The starting design is a nanobody set against a DUF4367 domain-containing protein from Paenibacillus.

Target sequence: MIKKLIVTGTVLTACIAAGIYYPFLGQSDKILKPVIPNMASYPYVEMEDLVGRADVVAHGIVKKRGKTQIVKIPVSTEIDVTKENEGKFLESVETPVTIEVMDTIKDKEKKKTIIYWEEGGELSDRIVEPDGGFPQEGDEVVIFLNQSGHSWGAQGVLKVNDNQVDVLENKQIRKYNLEDFDTKLKNLVANNK

Starting nanobody: QVQLQESGGGLVQPGGSLRLSCAASGDFDKVRAVGWYRQAPGHQRELVAVKIGEPRIHYTESVKGRFTISRDNARKMVYLQMNSLKPEDTAVYYCNANIPGEPDEYSEDKNYWGQGTQVTVSS

Predicted structure:
């Protein structure tokens, strides 16, 4: 998606009170492709449980978005020469996202670079939107990963804006200062024995 | 880069239960998806269950509600709990692991297989 166009007259002259032109920039490929939500379901997990389940909890910056892949998991093979069984696959659309770690909250290996396998991405004919949207290169995140680099949807990939994070708790978005949230997470890791 | 070893097969009566185990060595932390396949005599190998990432689990229709796949990363194990077994479940069961291609270049994912464990369900 998206772009927004806001058009008002007379900006060219006075224009200040008249409005602002916002051309549709940077959204053309999203306008030209259908956007399909990732069909995965991510049950809500309490923060204490999420910290316990994750193998990696890190504060970092999105360094690179790699090439989106379609993982095809074969369901069955043809058994007979005369029977029409199209090769059936389960498809998982995934994009490797490289995170440069700024602060390790939980990671036995204390990796400086981690790979987040985002469940979605941009293909030639469609965009599969991951739960919680697409963190972009340069975005600052707090991220929860299992050992293979997969997360728990939006609740496990938190964008940092103006030194704050929005956290889903008790069906509501709660805003934390990053330092307070980092401290909360480190305390949970320390007490999660 | 990943070696897989199944165990836990055997002979069981209809209605019984078995738990298959798959021990992994090597790069298990890179494995994106784990699965169980089975091959009955005269048939090709078919998917039984697959787990992709955290929440994505698929079961073939004939085992839904009876079988449960799980993954233990700390022990590098994949499990298949099989309940309410039927004669139709008789097969060699294979563990599968899928590792993604390299993030920075076009490459295909890789699949690794165990040698299989026999499950026989007969009265």
């Amino acid at each position: 998606m998206i772009k927004k166009l806001i058009v008002t007259g007379t900006v060219l002259t006075a224009c200040i009170a008249a409005g602002i032109y916002y051309p549709f920039l940077g959204q053309s490929d999203k306008i030209l492709k259908p956007v399909i939500p990732n069909m995965a379901s991510y049950p809500y997990v309490e923060m204490e449980d999420l910290v316990g389940r994750a193998d990696v909890v890190a504060h970092g910056i999105v360094k690179k978005r790699g090439k989106t892949q379609i993982v095809k998991i074969p369901v069955s093979t043809e058994i007979d020469v005369t029977k029409e069984n199209e090769g059936k696959f389960l498809e998982s659309v995934e994009t490797p996202v490289t995170i440069e770690v700024m602060d390790t909250i939980k990671d036995k290996e204390k990796k400086k670079t981690i790979i987040y396998w985002e469940e979605g991405g941009e293909l030639s004919d469609r965009i599969v939107e991951p739960d919680g949207g697409f963190p972009q290169e340069g975005d600052e995140v707090v991220i929860f990963l299992n050992q293979s680099g997969h997360s728990w949807g939006a609740q496990g990939v938190l964008k940092v804006n103006d030194n704050q994070v929005d956290v889903l708790e008790n069906k509501q978005i709660r805003k934390y200062n990053l330092e307070d949230f980092d401290t909360k997470l480190k305390n949970l890791v320390a007490n999660n024995k | 880069q990943v070696q897989l070893q199944e165990s836990g097969g055997g002979l069981v009566q209809p209605g019984g239960s078995l738990r298959l185990s798959c021990a992994a060595s090597g790069d298990f932390d890179k494995v994106r998806a784990v699965g169980w396949y089975r091959q009955a005599p005269g048939h090709q190998r078919e998917l039984v269950a697959v787990k992709i990432g955290e929440p994505r689990i698929h079961y073939t229709e004939s085992v839904k509600g009876r079988f449960t796949i799980s993954r233990d990363n700390a022990r590098k194990m994949v499990y298949l709990q099989m309940n309410s077994l039927k004669p139709e479940d008789t097969a060699v069961y294979y563990c599968n692991a899928n590792i993604p291609g390299e993030p920075d270049e076009y490459s295909e994912d890789k699949n690794y297989w165990g040698q299989g464990t026999q499950v026989t369900v007969s009265s």

Residues are numbered sequentially along each chain, not by an antibody scheme. The nanobody's framework residues Y37 and L47 hydrogen-bond to the target's backbone at P74 and V75. CDR1 sets R32 against target E94, CDR2 covers target I73, S92 and W152, and CDR3 reaches target K64, K67 and W117. All structures and outcomes described here are computational predictions, plausible but not measured or verified by experiment.

What happens when the nanobody takes G53→Q and R56→G in CDR2? The variant ranks worse, and the model cannot place it reliably. G53 only grazes target E119, N146 and H150, while R56 hydrogen-bonds to target S92 and the E91 backbone. Crowding at 53 or the lost arginine could be responsible.

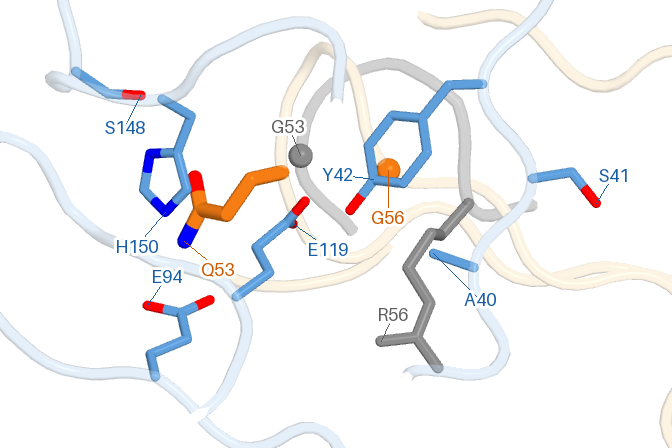
G53→Q and R56→G near target A40, E119 and H150, with old side chains gray, new ones orange and target residues blue. In every panel, a dashed line is a polar contact in that particular model; a bond that most other predictions lack is treated as absent in the text.

How does CDR2 respond to G53→V with P55→F? Computed binding goes down, again without a dependable pose. P55 rests on target Y42 in the starting design. Both replacements add bulk, which the loop may be unable to accommodate.

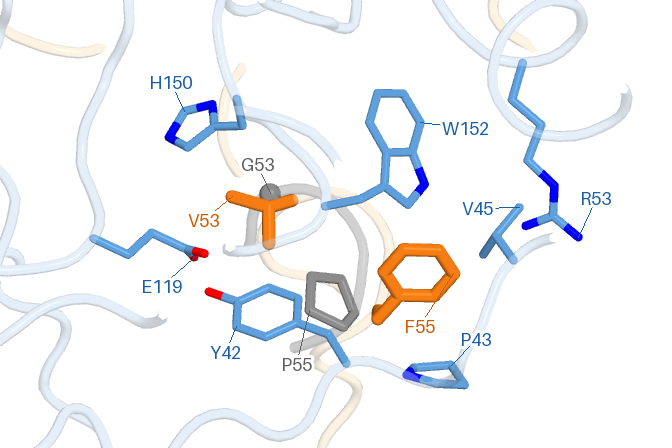
G53→V and P55→F near target Y42, E119 and H150.

What about G101→P and D109→N in CDR3? The ranking is essentially unchanged. N109 gains a hydrogen bond to the backbone of target K72, while P101, like the glycine, only brushes target Q69. Binder R32 and D29 lose some packing, perhaps offsetting the new bond. The starting sequence remains the working design.

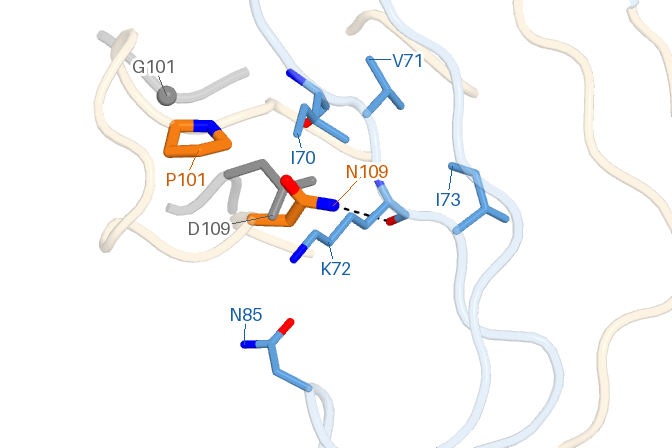
G101→P and D109→N near target I70, V71 and K72, with the old binder laid onto the new pose.

Now, what do R32→K in CDR1 and P103→I in CDR3 do? They are predicted to destabilize the complex, and no trustworthy pose emerges. R32 normally forms a salt bridge with target E94 and a hydrogen bond with Q69, and P103 lies against target P96. Lysine keeps the charge but lacks arginine's broad hydrogen-bonding head, although losing the proline could also matter.

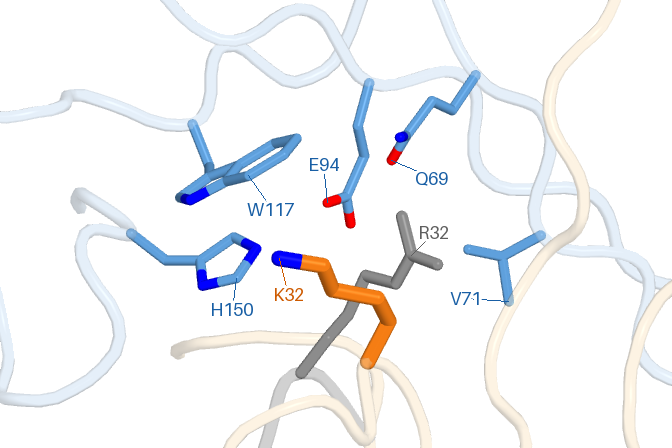
R32→K near target Q69, V71 and E94.

Where do N98→Q and G101→P take CDR3? To a large predicted gain, making this variant the working design. N98 hardly meets target V71, whereas glutamine, one carbon longer, hydrogen-bonds to the backbone of target K72. P101 now presses on target Q69 and may stiffen the loop. The same proline brought no gain alongside D109→N, so glutamine or the combination probably matters.

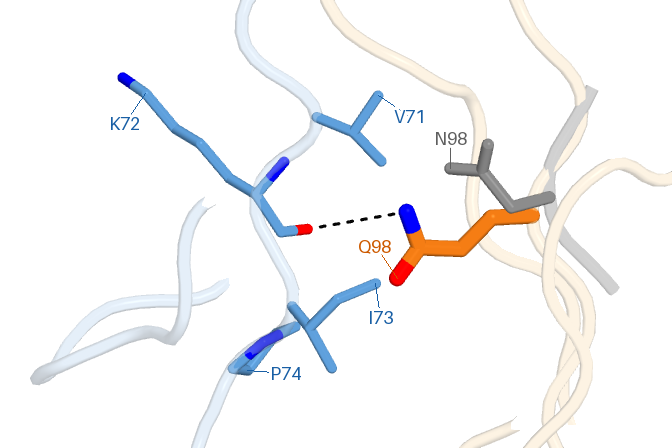
N98→Q beside target V71, K72 and I73.

What follows from R56→N in CDR2 and D104→W in CDR3? Computed binding holds level, and neither is kept. Asparagine preserves the contacts with target A40 and S92 but gives up a salt bridge that R56 makes to target E119 in the working design. Tryptophan forfeits the one to target K64. Both bridges appear dispensable.

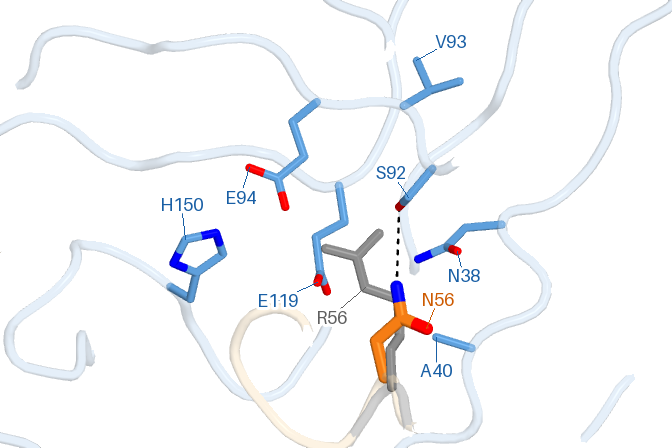
R56→N near target A40, S92 and E119.

How do E54→F in CDR2 and P101→G in CDR3 fare? They bring a large predicted loss. Phenylalanine still lies against target W152 but cannot make glutamate's hydrogen bond to target N146. Glycine loosens the contact with target Q69. Either change could account for the drop.

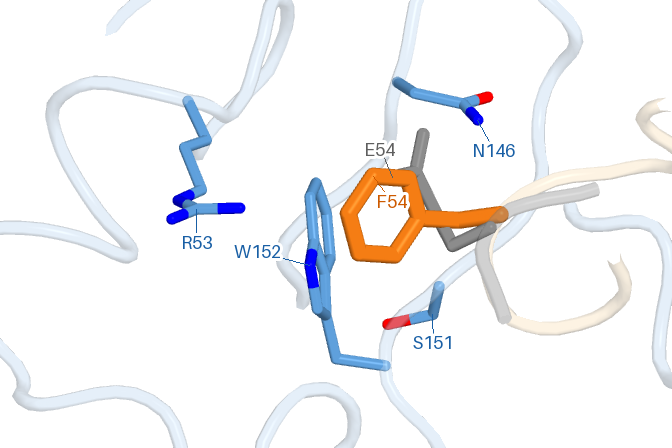
E54→F near target N146 and W152.

Suppose CDR2 takes P55→D and R56→N together? The variant ranks better and becomes the working design. Aspartate touches target P43 as well as Y42, and asparagine again holds target A40 and S92 without the E119 bridge. Since R56→N was neutral in its earlier pairing, position 55 may contribute, but one added contact is a thin explanation.

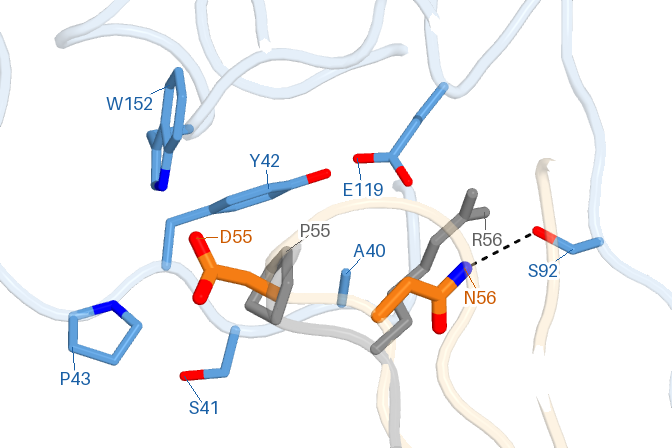
P55→D and R56→N near target A40, Y42, P43 and S92.

What is the effect of Q98→N and E102→D, each removing one carbon from a CDR3 side chain? Computed binding falls sharply. Neither shorter residue keeps a stable contact: the hydrogen bond to the target K72 backbone disappears, as does binder E108's salt bridge to that lysine. E102 only skims target Q69 to begin with, so reach at 98 is the likelier cause.

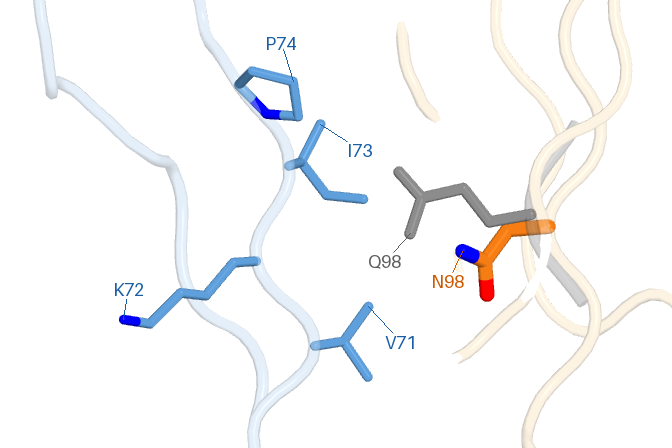
Q98→N beside target V71, K72 and I73.

And I52→A in CDR2 with Y106→G in CDR3? This variant ranks far worse, with its placement uncertain. In the working design, I52 sits against target I73 and Y106 against target K67. Trimming both presumably removes nonpolar surface that helps seat the loops.

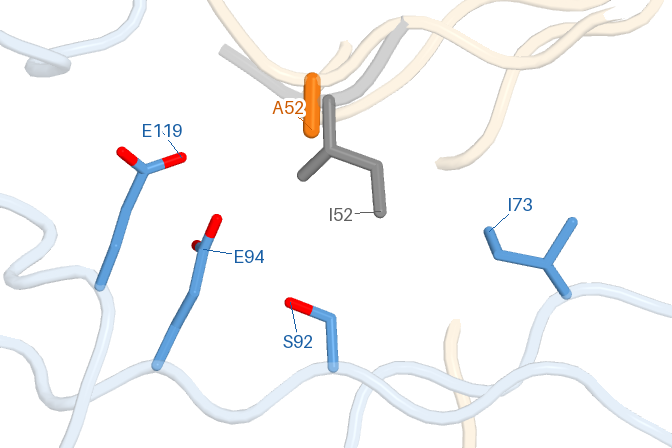
I52→A near target I73, S92 and E94, with the variant laid onto the earlier design's pose.

What comes of R32→H in CDR1 and G53→L in CDR2? A steep predicted loss. Histidine hydrogen-bonds to target E94 but, being shorter and mostly uncharged, loses the salt bridge and the bond to target Q69. Leucine presses on target E119 and H150, while binder Y37, L47 and N56 each lose some packing, suggesting a shifted fit.

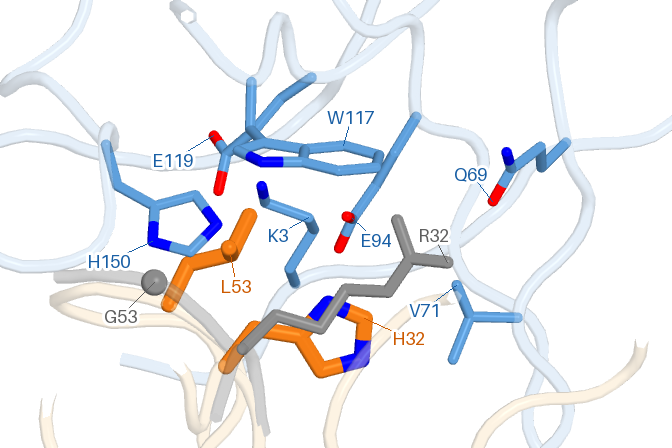
R32→H and G53→L near target Q69, E94, E119 and H150.

How does the design take R32→A in CDR1 with Y106→F in CDR3? The pair is predicted to destabilize the complex strongly. Phenylalanine keeps tyrosine's contact with target K67, but alanine gives up everything arginine does at target Q69, V71 and E94. That points to position 32 as the main cause.

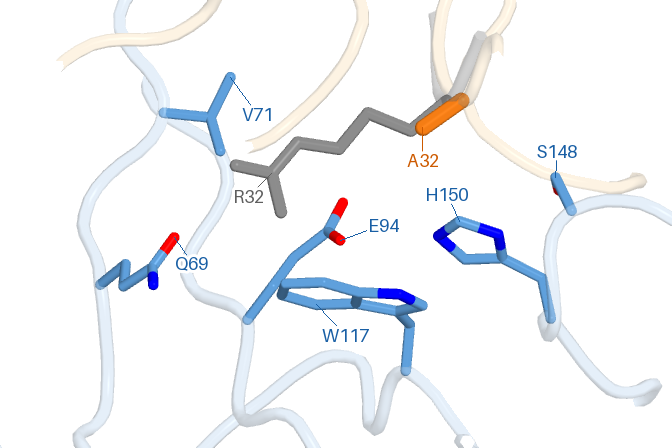
R32→A near target Q69, V71 and E94.

What if the nanobody carries R32→Y and G53→H? Computed binding goes far down, and the model settles on no reliable arrangement. Tyrosine cannot supply a positive charge for target E94, and histidine puts a ring where glycine lies close to target E119 and H150. Their effects cannot be separated.

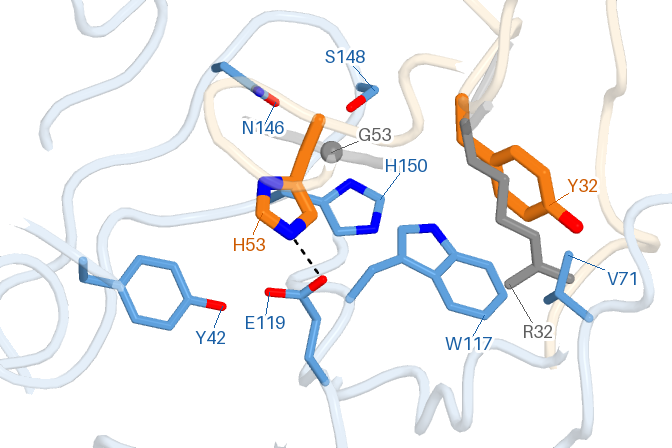
R32→Y and G53→H near target V71, E119 and H150.

Where does D29→S in CDR1 with P101→G in CDR3 leave the design? It ranks worse. Serine keeps the contact with target Q147 and adds a main-chain hydrogen bond to target S148. Glycine, however, leaves target Q69, and the links from binder R32 to Q69 and binder E108 to target K72 vanish. Proline may help organize its neighbors.

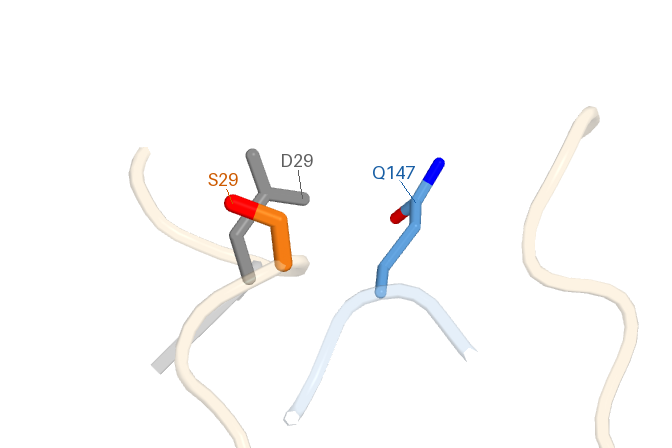
D29→S beside target Q147.

What do D29→H in CDR1 and D55→G in CDR2 change? The predicted binding stays about the same, and the working design stands. Histidine rests on target Q147 as aspartate does. Glycine trades packing on target Y42 and P43 for a main-chain hydrogen bond to target S41, so aspartate itself seems unnecessary at 55.

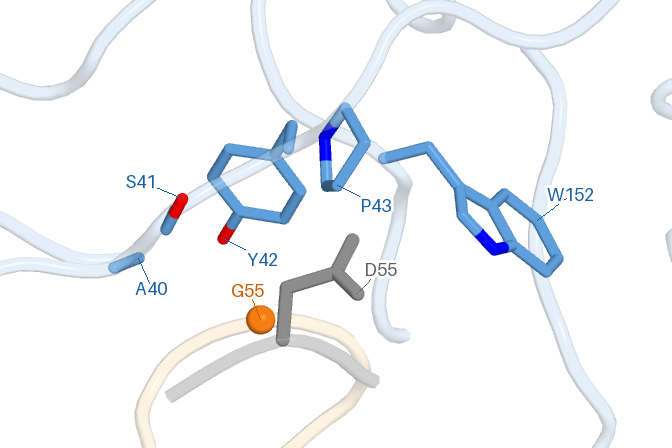
D55→G near target S41, Y42 and P43.

The best design carries P55→D, R56→N, N98→Q and G101→P. It ranks far better than the start, and its interface is predicted with confidence.

Final nanobody: QVQLQESGGGLVQPGGSLRLSCAASGDFDKVRAVGWYRQAPGHQRELVAVKIGEDNIHYTESVKGRFTISRDNARKMVYLQMNSLKPEDTAVYYCNAQIPPEPDEYSEDKNYWGQGTQVTVSS

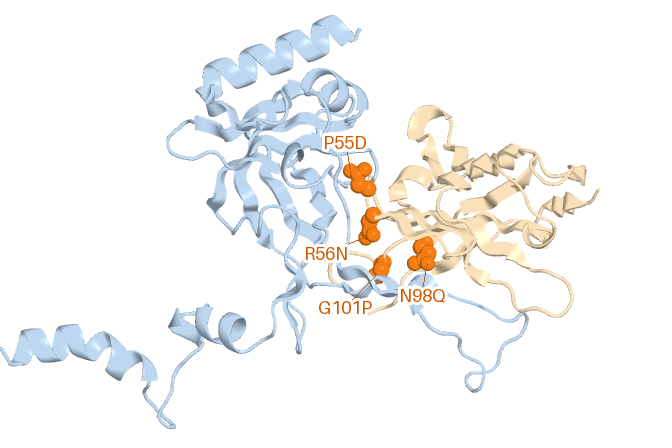
The final complex, with the target pale blue, the binder pale orange and side chains that differ from the start as orange spheres.

What, then, does this target want from a binder? The predictions favor a grip along its stretch from Q69 to T77, with backbone hydrogen bonds from binder Y37, R45, L47 and a glutamine at 98, and nonpolar L47, V50 and I52 around target I73. They favor arginine at 32 for target E94 and Q69, proline at 101 alongside Q98, a hydrogen-bonding glutamate at 54 for target N146, and an aromatic ring at 106 against target K67. Binder positions 29, 55 and 104 look more tolerant, and asparagine suffices at 56.

Because the mutations come in pairs, these assignments remain inferences. The predictions argue against replacing R32, enlarging G53, shortening Q98, returning P101 to glycine, or stripping the side chains at 52 and 106.